# Reading a minibinder interface, one candidate at a time

The target is SAMN06265353_1200, a bacterial protein of the UPF0102 family, and the design set against it is an 85-residue helical minibinder.

Target sequence: MKGKRFEDIACAYLESKGYKILRRNFYCKGGEIDIIAIEGDTVVFIEVKGSTKMTFGDPAERIDKRKIERLLRCMEEFLAENPYENVRVDALIVRGKEVEHIKGIEL

Starting binder: SNRKIRVLRALLRGVYKQAGFDASPSEEEREKAEKILEKLIEVLDDPELRAEAESVLAALESGSDSADAMRRFLDDLAEYEKKKE

In silico complex, binder last:
Amino acid sequence: MKGKRFEDIACAYLESKGYKILRRNFYCKGGEIDIIAIEGDTVVFIEVKGSTKMTFGDPAERIDKRKIERLLRCMEEFLAENPYENVRVDALIVRGKEVEHIKGIEL
Amino acid sequence: SNRKIRVLRALLRGVYKQAGFDASPSEEEREKAEKILEKLIEVLDDPELRAEAESVLAALESGSDSADAMRRFLDDLAEYEKKKE
Repeated sequence: MKGKRFEDIACAYLESKGYKILRRNFYCKGGEIDIIAIEGDTVVFIEVKGSTKMTFGDPAERIDKRKIERLLRCMEEFLAENPYENVRVDALIVRGKEVEHIKGIEL
Repeated sequence: SNRKIRVLRALLRGVYKQAGFDASPSEEEREKAEKILEKLIEVLDDPELRAEAESVLAALESGSDSADAMRRFLDDLAEYEKKKE
């Protein structure tokens, strides 16, 4: 319910920036990618986070190593079926109607 | 694993896509590429490819011209992936 609202806001934001949404809620073994989109010829894997946390944790340090590994695994499954050559991982932080877009999060 | 290597190669290639492989990366792009290379070094089981990755990483860290080396590494990595399929 709340996650769907955040994803709707995130998708609208991305579309307003010229992204094309390819998939929502891509499920893989042990994980899920919230949004898969394309910007030009780059496929972007997007994690959407809601405002239940008042601040995103330390920007460089809050991406959990286990979460990174699960994300990479889901990307492996997607790219095995869809062999795009250029990819990026982004985070979208939704606070009410505001969206903070972190392009190319550190892995 | 070969699937993880494919993802990391695609990520690294994504960093250089806008530059067209002939331009030097920005400071931000360089830092991202360095992190991806560190992960590749951890997972590559081919000693020659690992050494090549380490050489590119060293060039990036020192601020040396790395564009040709990166292009060659990405090509070699793609060829490695084809042999494993």

The site spans a target helix carrying E69, L72, M75, E76 and L79, a strand running from N86 to V89, and loop residues including D41, E85, E106 and L107. The binder faces it with helices 1 and 2.

All structures and outcomes here come from computation, so treat them as informed guesses that no experiment has measured. Each candidate makes substitutions in the incumbent, the best binder so far, and is compared with it.

## 1. N2V/D22T

The binder's N2, in helix 1, and D22, in a loop, have no lasting contact with the target. For N2V/D22T, the model expects binding to rise.

Neither new side chain reaches the target, although the binder's K17 now packs against target D41. The contacts do little to explain the gain, and neither substitution can be credited alone. Both carry forward in the new incumbent.

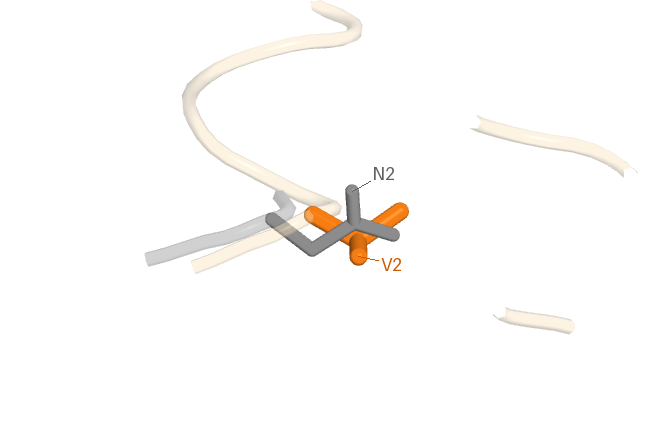
N2V, with the old side chain gray and the new one orange; target residues, blue in these close-ups, are too distant to appear. Each close-up shows one of several predicted models, with close polar atoms joined by dashes; the text counts only contacts that most of the models share.

## 2. V7R

V7, in binder helix 1, rests against M75, E76 and L79 on the target helix. The predicted outcome of V7R is a large loss of affinity.

The model no longer finds a reliable placement for the binder. Arginine might seem a good partner for target E76, but it is probably too long and polar for the greasy patch that valine covers.

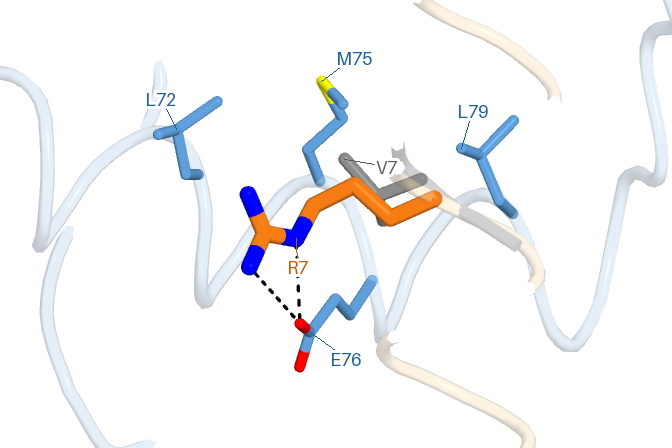
V7R beside target L72, M75, E76 and L79.

## 3. V2S/A10R

The binder's V2 makes no stable contact. A10, in helix 1, packs against target V87 and shares a backbone hydrogen bond with it. Owing to V2S/A10R, the modelled complex weakens sharply.

S2 stays clear of the target. R10 keeps the backbone bond, adds a salt bridge to target E85 and a hydrogen bond to the Y84 backbone, and touches L79. Meanwhile, the binder's R6 and V7 both lose L79. The bulky arginine may be displacing its neighbours, though V2S could share the blame.

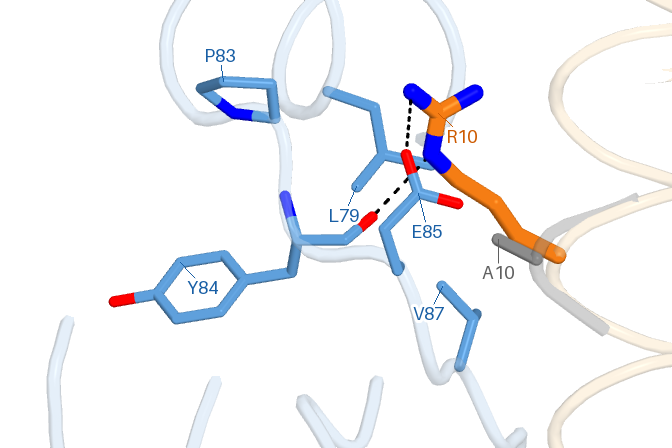
A10R among target L79, P83, Y84, E85 and V87.

## 4. R3M/K17N

In binder helix 1, R3 leans on target E76, while K17 packs and forms a salt bridge with target D41. For R3M/K17N, the model expects binding to fall steeply.

M3 touches target E76 and A80, and N17 hydrogen-bonds to D41 and touches N86. The salt bridge is gone, and the binder's R6 and V7 slip off target L79. Removing positive charges next to acidic residues is a plausible cause.

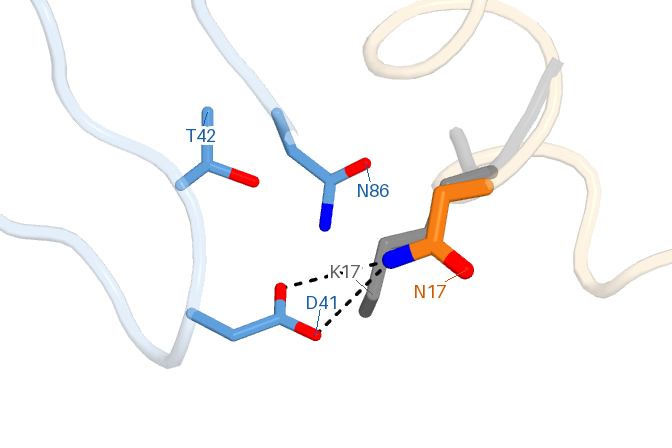
K17N near target D41, T42 and N86.

## 5. R9A/L11R

The binder's R9 pairs with target E85. L11, also in helix 1, nestles against target M75, V87, R88 and L107. The prediction for R9A/L11R is a major loss of affinity.

No dependable pose emerges. One substitution removes a salt bridge and the other puts a charge into a mostly hydrophobic pocket, so either could matter.

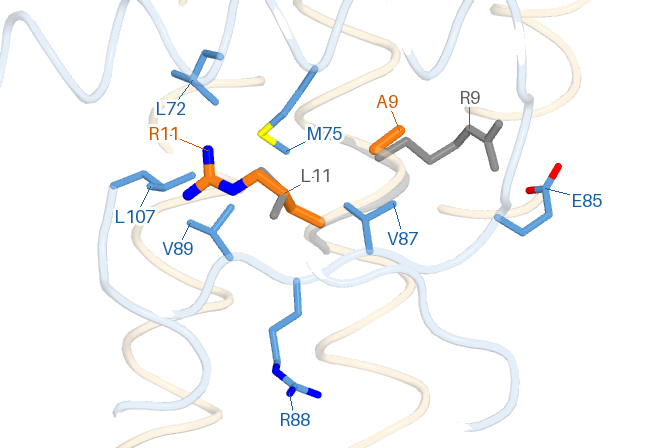
L11R and R9A laid onto the incumbent's pose, with target L72, M75, E85, V87, R88, V89 and L107.

## 6. R6F/K39R

R6, in binder helix 1, lies against target L79, and K39, in helix 2, against target L107. With R6F/K39R, the computed complex becomes much weaker.

F6 touches target L79 and P83, while R39 bridges to E69 and hydrogen-bonds to the L107 backbone. However, the binder's V7, R13 and K17 lose their packing on target L79, E85 and D41, respectively. The new contacts may come at the expense of helix 1's overall fit.

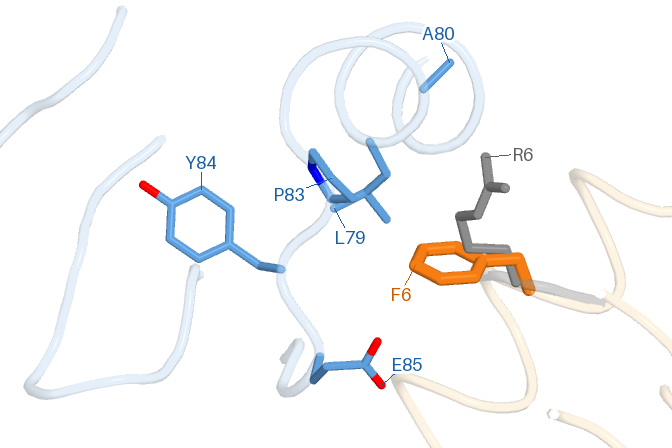
R6F beside target L79, A80, P83, Y84 and E85.

## 7. K17A/K32P

The binder's K17 holds its salt bridge to target D41. K32, in helix 2, touches target G104 and hydrogen-bonds to the backbone of K103 and G104. For K17A/K32P, the model expects binding to drop a long way.

Both positions lose their hold on the target. Alanine cannot pair with a carboxylate, and proline may distort helix 2 as well as giving up lysine's hydrogen bonds.

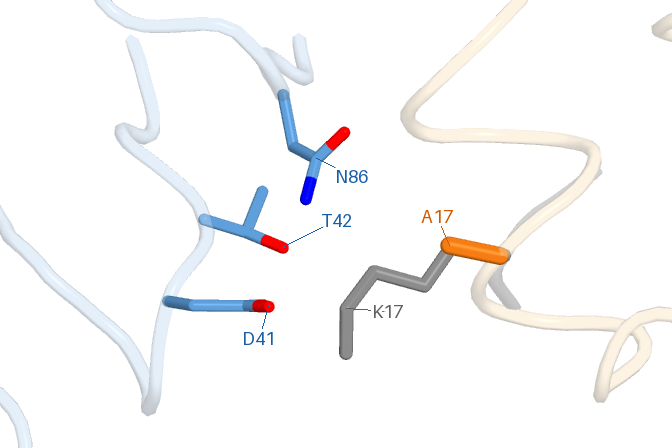
K17A near target D41, T42 and N86.

## 8. A10F

This time the binder's A10, tucked against target V87, changes alone. The predicted result of A10F is a severe loss of affinity.

The binder's position becomes uncertain. Where the two backbones come close enough to hydrogen-bond, there is probably no room for a phenyl ring.

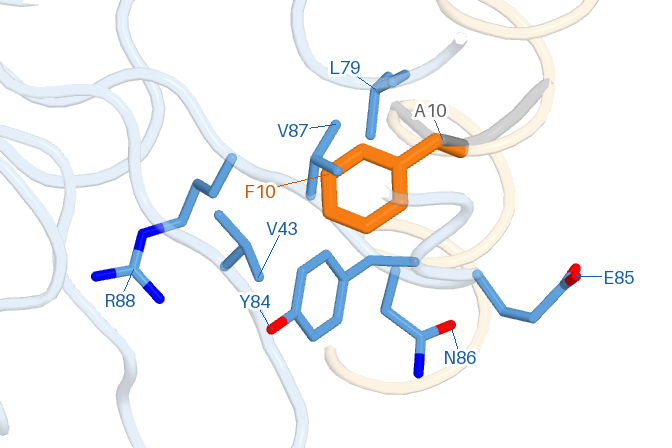
A10F laid onto the incumbent's pose, with target V43, L79 and Y84 through R88.

## 9. V15Q/E52Q

Neither V15, in binder helix 1, nor E52, in helix 3, consistently touches the target. After V15Q/E52Q, the modelled complex holds about as well as before.

Both glutamines stay off the interface, which likely explains the tolerance. The binder's K39 gains a salt bridge to target E69, and its K17 loses packing on D41. The incumbent stays.

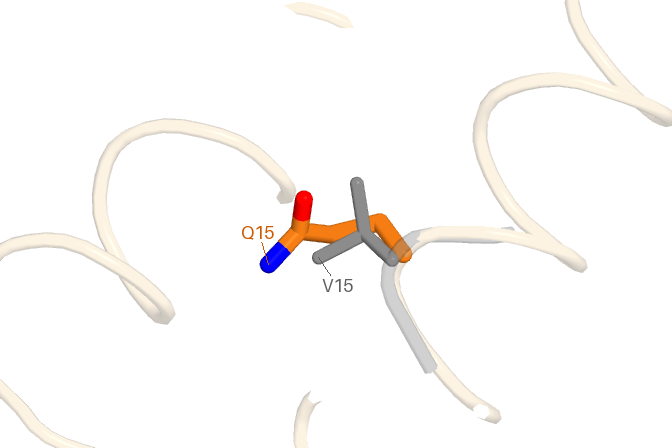
V15Q, with no target residue close enough to draw.

## 10. L11W/K32L

The binder's L11 occupies the pocket by target M75, V87, R88 and L107, and its K32 bonds to the target backbone at K103 and G104. For L11W/K32L, the model expects binding to fall heavily.

W11 reaches target L72 and V89 but leaves R88, and L32 trades the hydrogen bonds for contact with L107. The binder's K4 and K39 gain salt bridges to target E69, while its R6 and K17 lose packing. An oversized ring, the lost hydrogen bonds or both could be responsible.

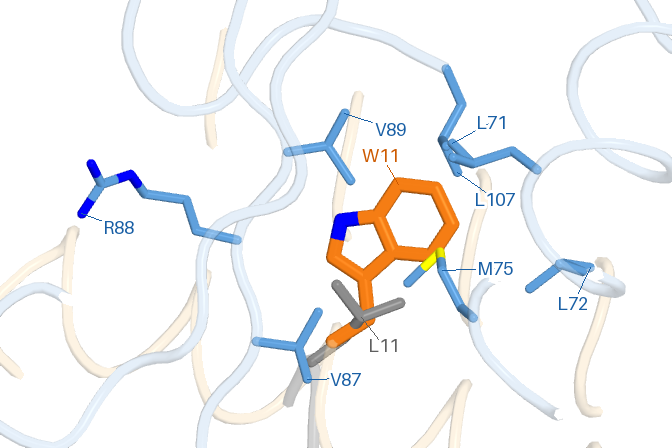
L11W among target L71, L72, M75, V87, R88, V89 and L107.

## 11. L11A

Here the only change is to the binder's L11, in its pocket beside target M75, V87 and L107. The forecast for L11A is a large loss of affinity.

The model cannot settle on a bound arrangement. Alanine presumably leaves the pocket empty, which suggests that leucine's hydrophobic bulk anchors the interface.

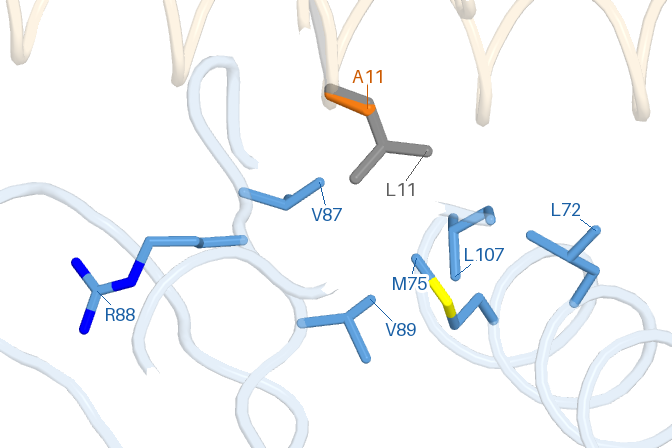
L11A laid onto the incumbent's pose, with target L72, M75, V87, R88, V89 and L107.

## 12. A10M/E31N

The binder's A10 sits against target V87, and its E31, in helix 2, lies near the like-charged target E106. Owing to A10M/E31N, the predicted complex weakens.

N31 removes the charge conflict and only grazes target E106. M10 packs against target L79, E85 and V87 but lacks the backbone hydrogen bond. The binder's R6 and V7 lose target L79 and its R9 loses E85, despite new contacts elsewhere with E69 and L72. Crowding at position 10 would fit the arginine and phenylalanine results, though E31N's share is unknown.

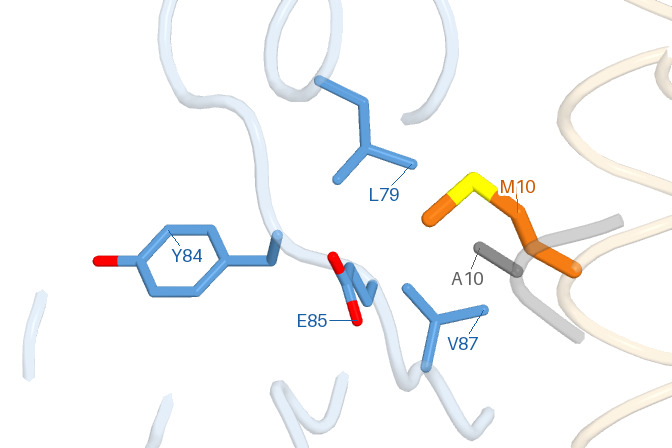
A10M beside target L79, Y84, E85 and V87.

## 13. V7R/R9Q

The binder's V7 covers target M75, E76 and L79, and its R9 forms a salt bridge with target E85. For V7R/R9Q, the model expects binding to decline drastically.

No convincing pose is found. V7R did the same alone, so we learn little about R9Q except that it offers no rescue.

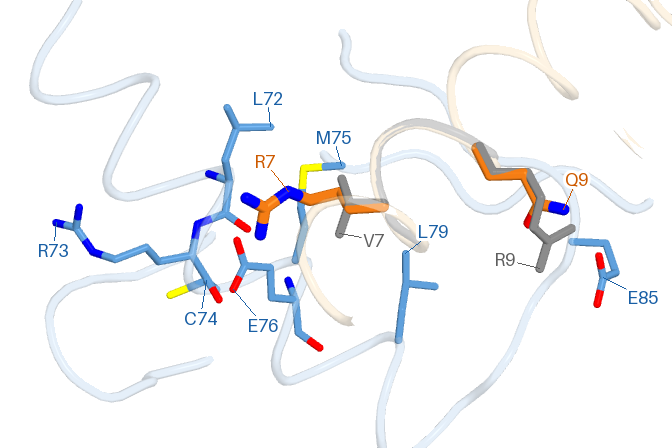
V7R and R9Q laid onto the incumbent's pose, with target L72 through E76, L79 and E85.

## 14. L11Y

We return to the binder's L11, packed against target M75, V87, R88 and L107. The predicted outcome of L11Y is a loss of affinity, milder than with alanine.

Y11 hydrogen-bonds to the target backbone at V89 and I105, and the binder's K39 bonds to that of L107. But Y11 gives up target M75, and the binder's R6 leaves L79. The added bonds apparently cannot make up for leucine's better fit.

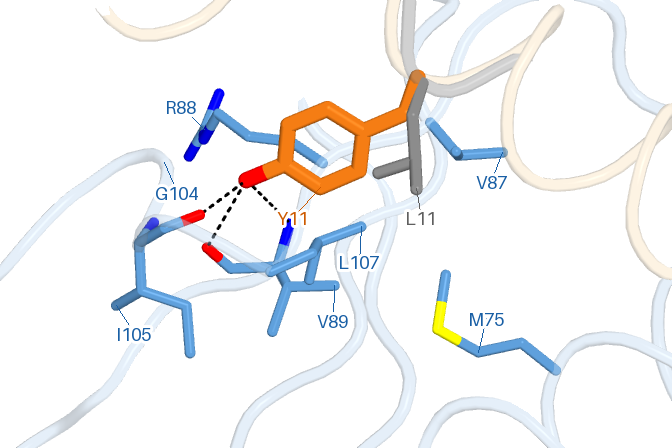
L11Y among target M75, V87, R88, V89, G104, I105 and L107.

## 15. K4R

K4, near the start of binder helix 1, only brushes target E76. Owing to K4R, the modelled complex strengthens.

R4 forms salt bridges with target E69 and E76 and packs against L72 and E76. Arginine's longer reach and broad guanidinium group probably let it span both glutamates, outweighing the nearby positive charge of target R73. This candidate becomes the incumbent.

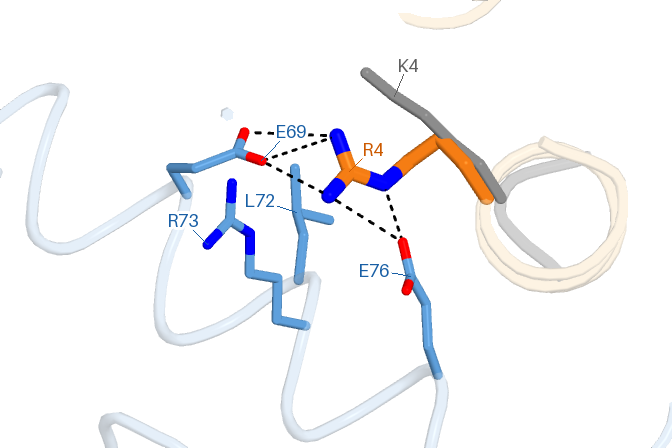
K4R with target E69, L72, R73 and E76.

## 16. K83E

K83, in binder helix 4, has no persistent target contact. For K83E, the model expects binding to hold roughly steady.

The binder's E83 is also off the interface, so the charge reversal probably goes unfelt. Its K32 picks up a hydrogen bond to the target's K103 backbone, but the incumbent remains.

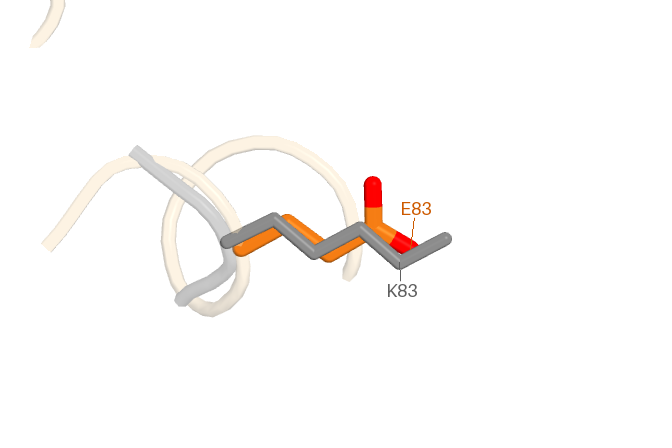
K83E, with no target residue near enough to show.

## What this target wants

The best design is candidate 15, carrying N2V/K4R/D22T. Its interface is confidently modelled, and its predicted binding is far better than the starting binder's.

Final binder: SVRRIRVLRALLRGVYKQAGFTASPSEEEREKAEKILEKLIEVLDDPELRAEAESVLAALESGSDSADAMRRFLDDLAEYEKKKE

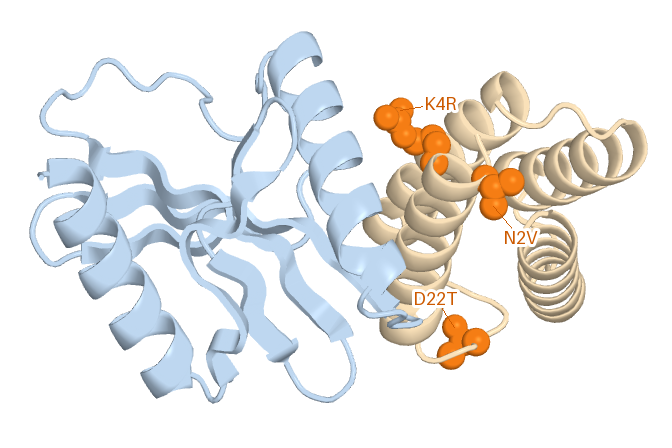
The final complex, with the target pale blue, the binder pale orange and the side chains that differ from the start as orange spheres.

The predictions favor a closely fitted hydrophobic core on binder helix 1: valine at 7 against target M75 and L79, a small alanine at 10 against V87, and leucine at 11 between M75, V87 and L107.

Around that core, they favor positive side chains facing the target's acidic residues. Arginine at binder position 4, bridging target E69 and E76, has the clearest support. The binder's R9 (to E85), K17 (to D41) and K32 (to the backbone around G104) look worth keeping, though each was changed only alongside another residue.

The predictions argue against arginine at binder position 7, bulk at 10, and shrinking or enlarging the leucine at 11. Be wary, too, of new contacts that cost existing ones, especially the packing on target L79.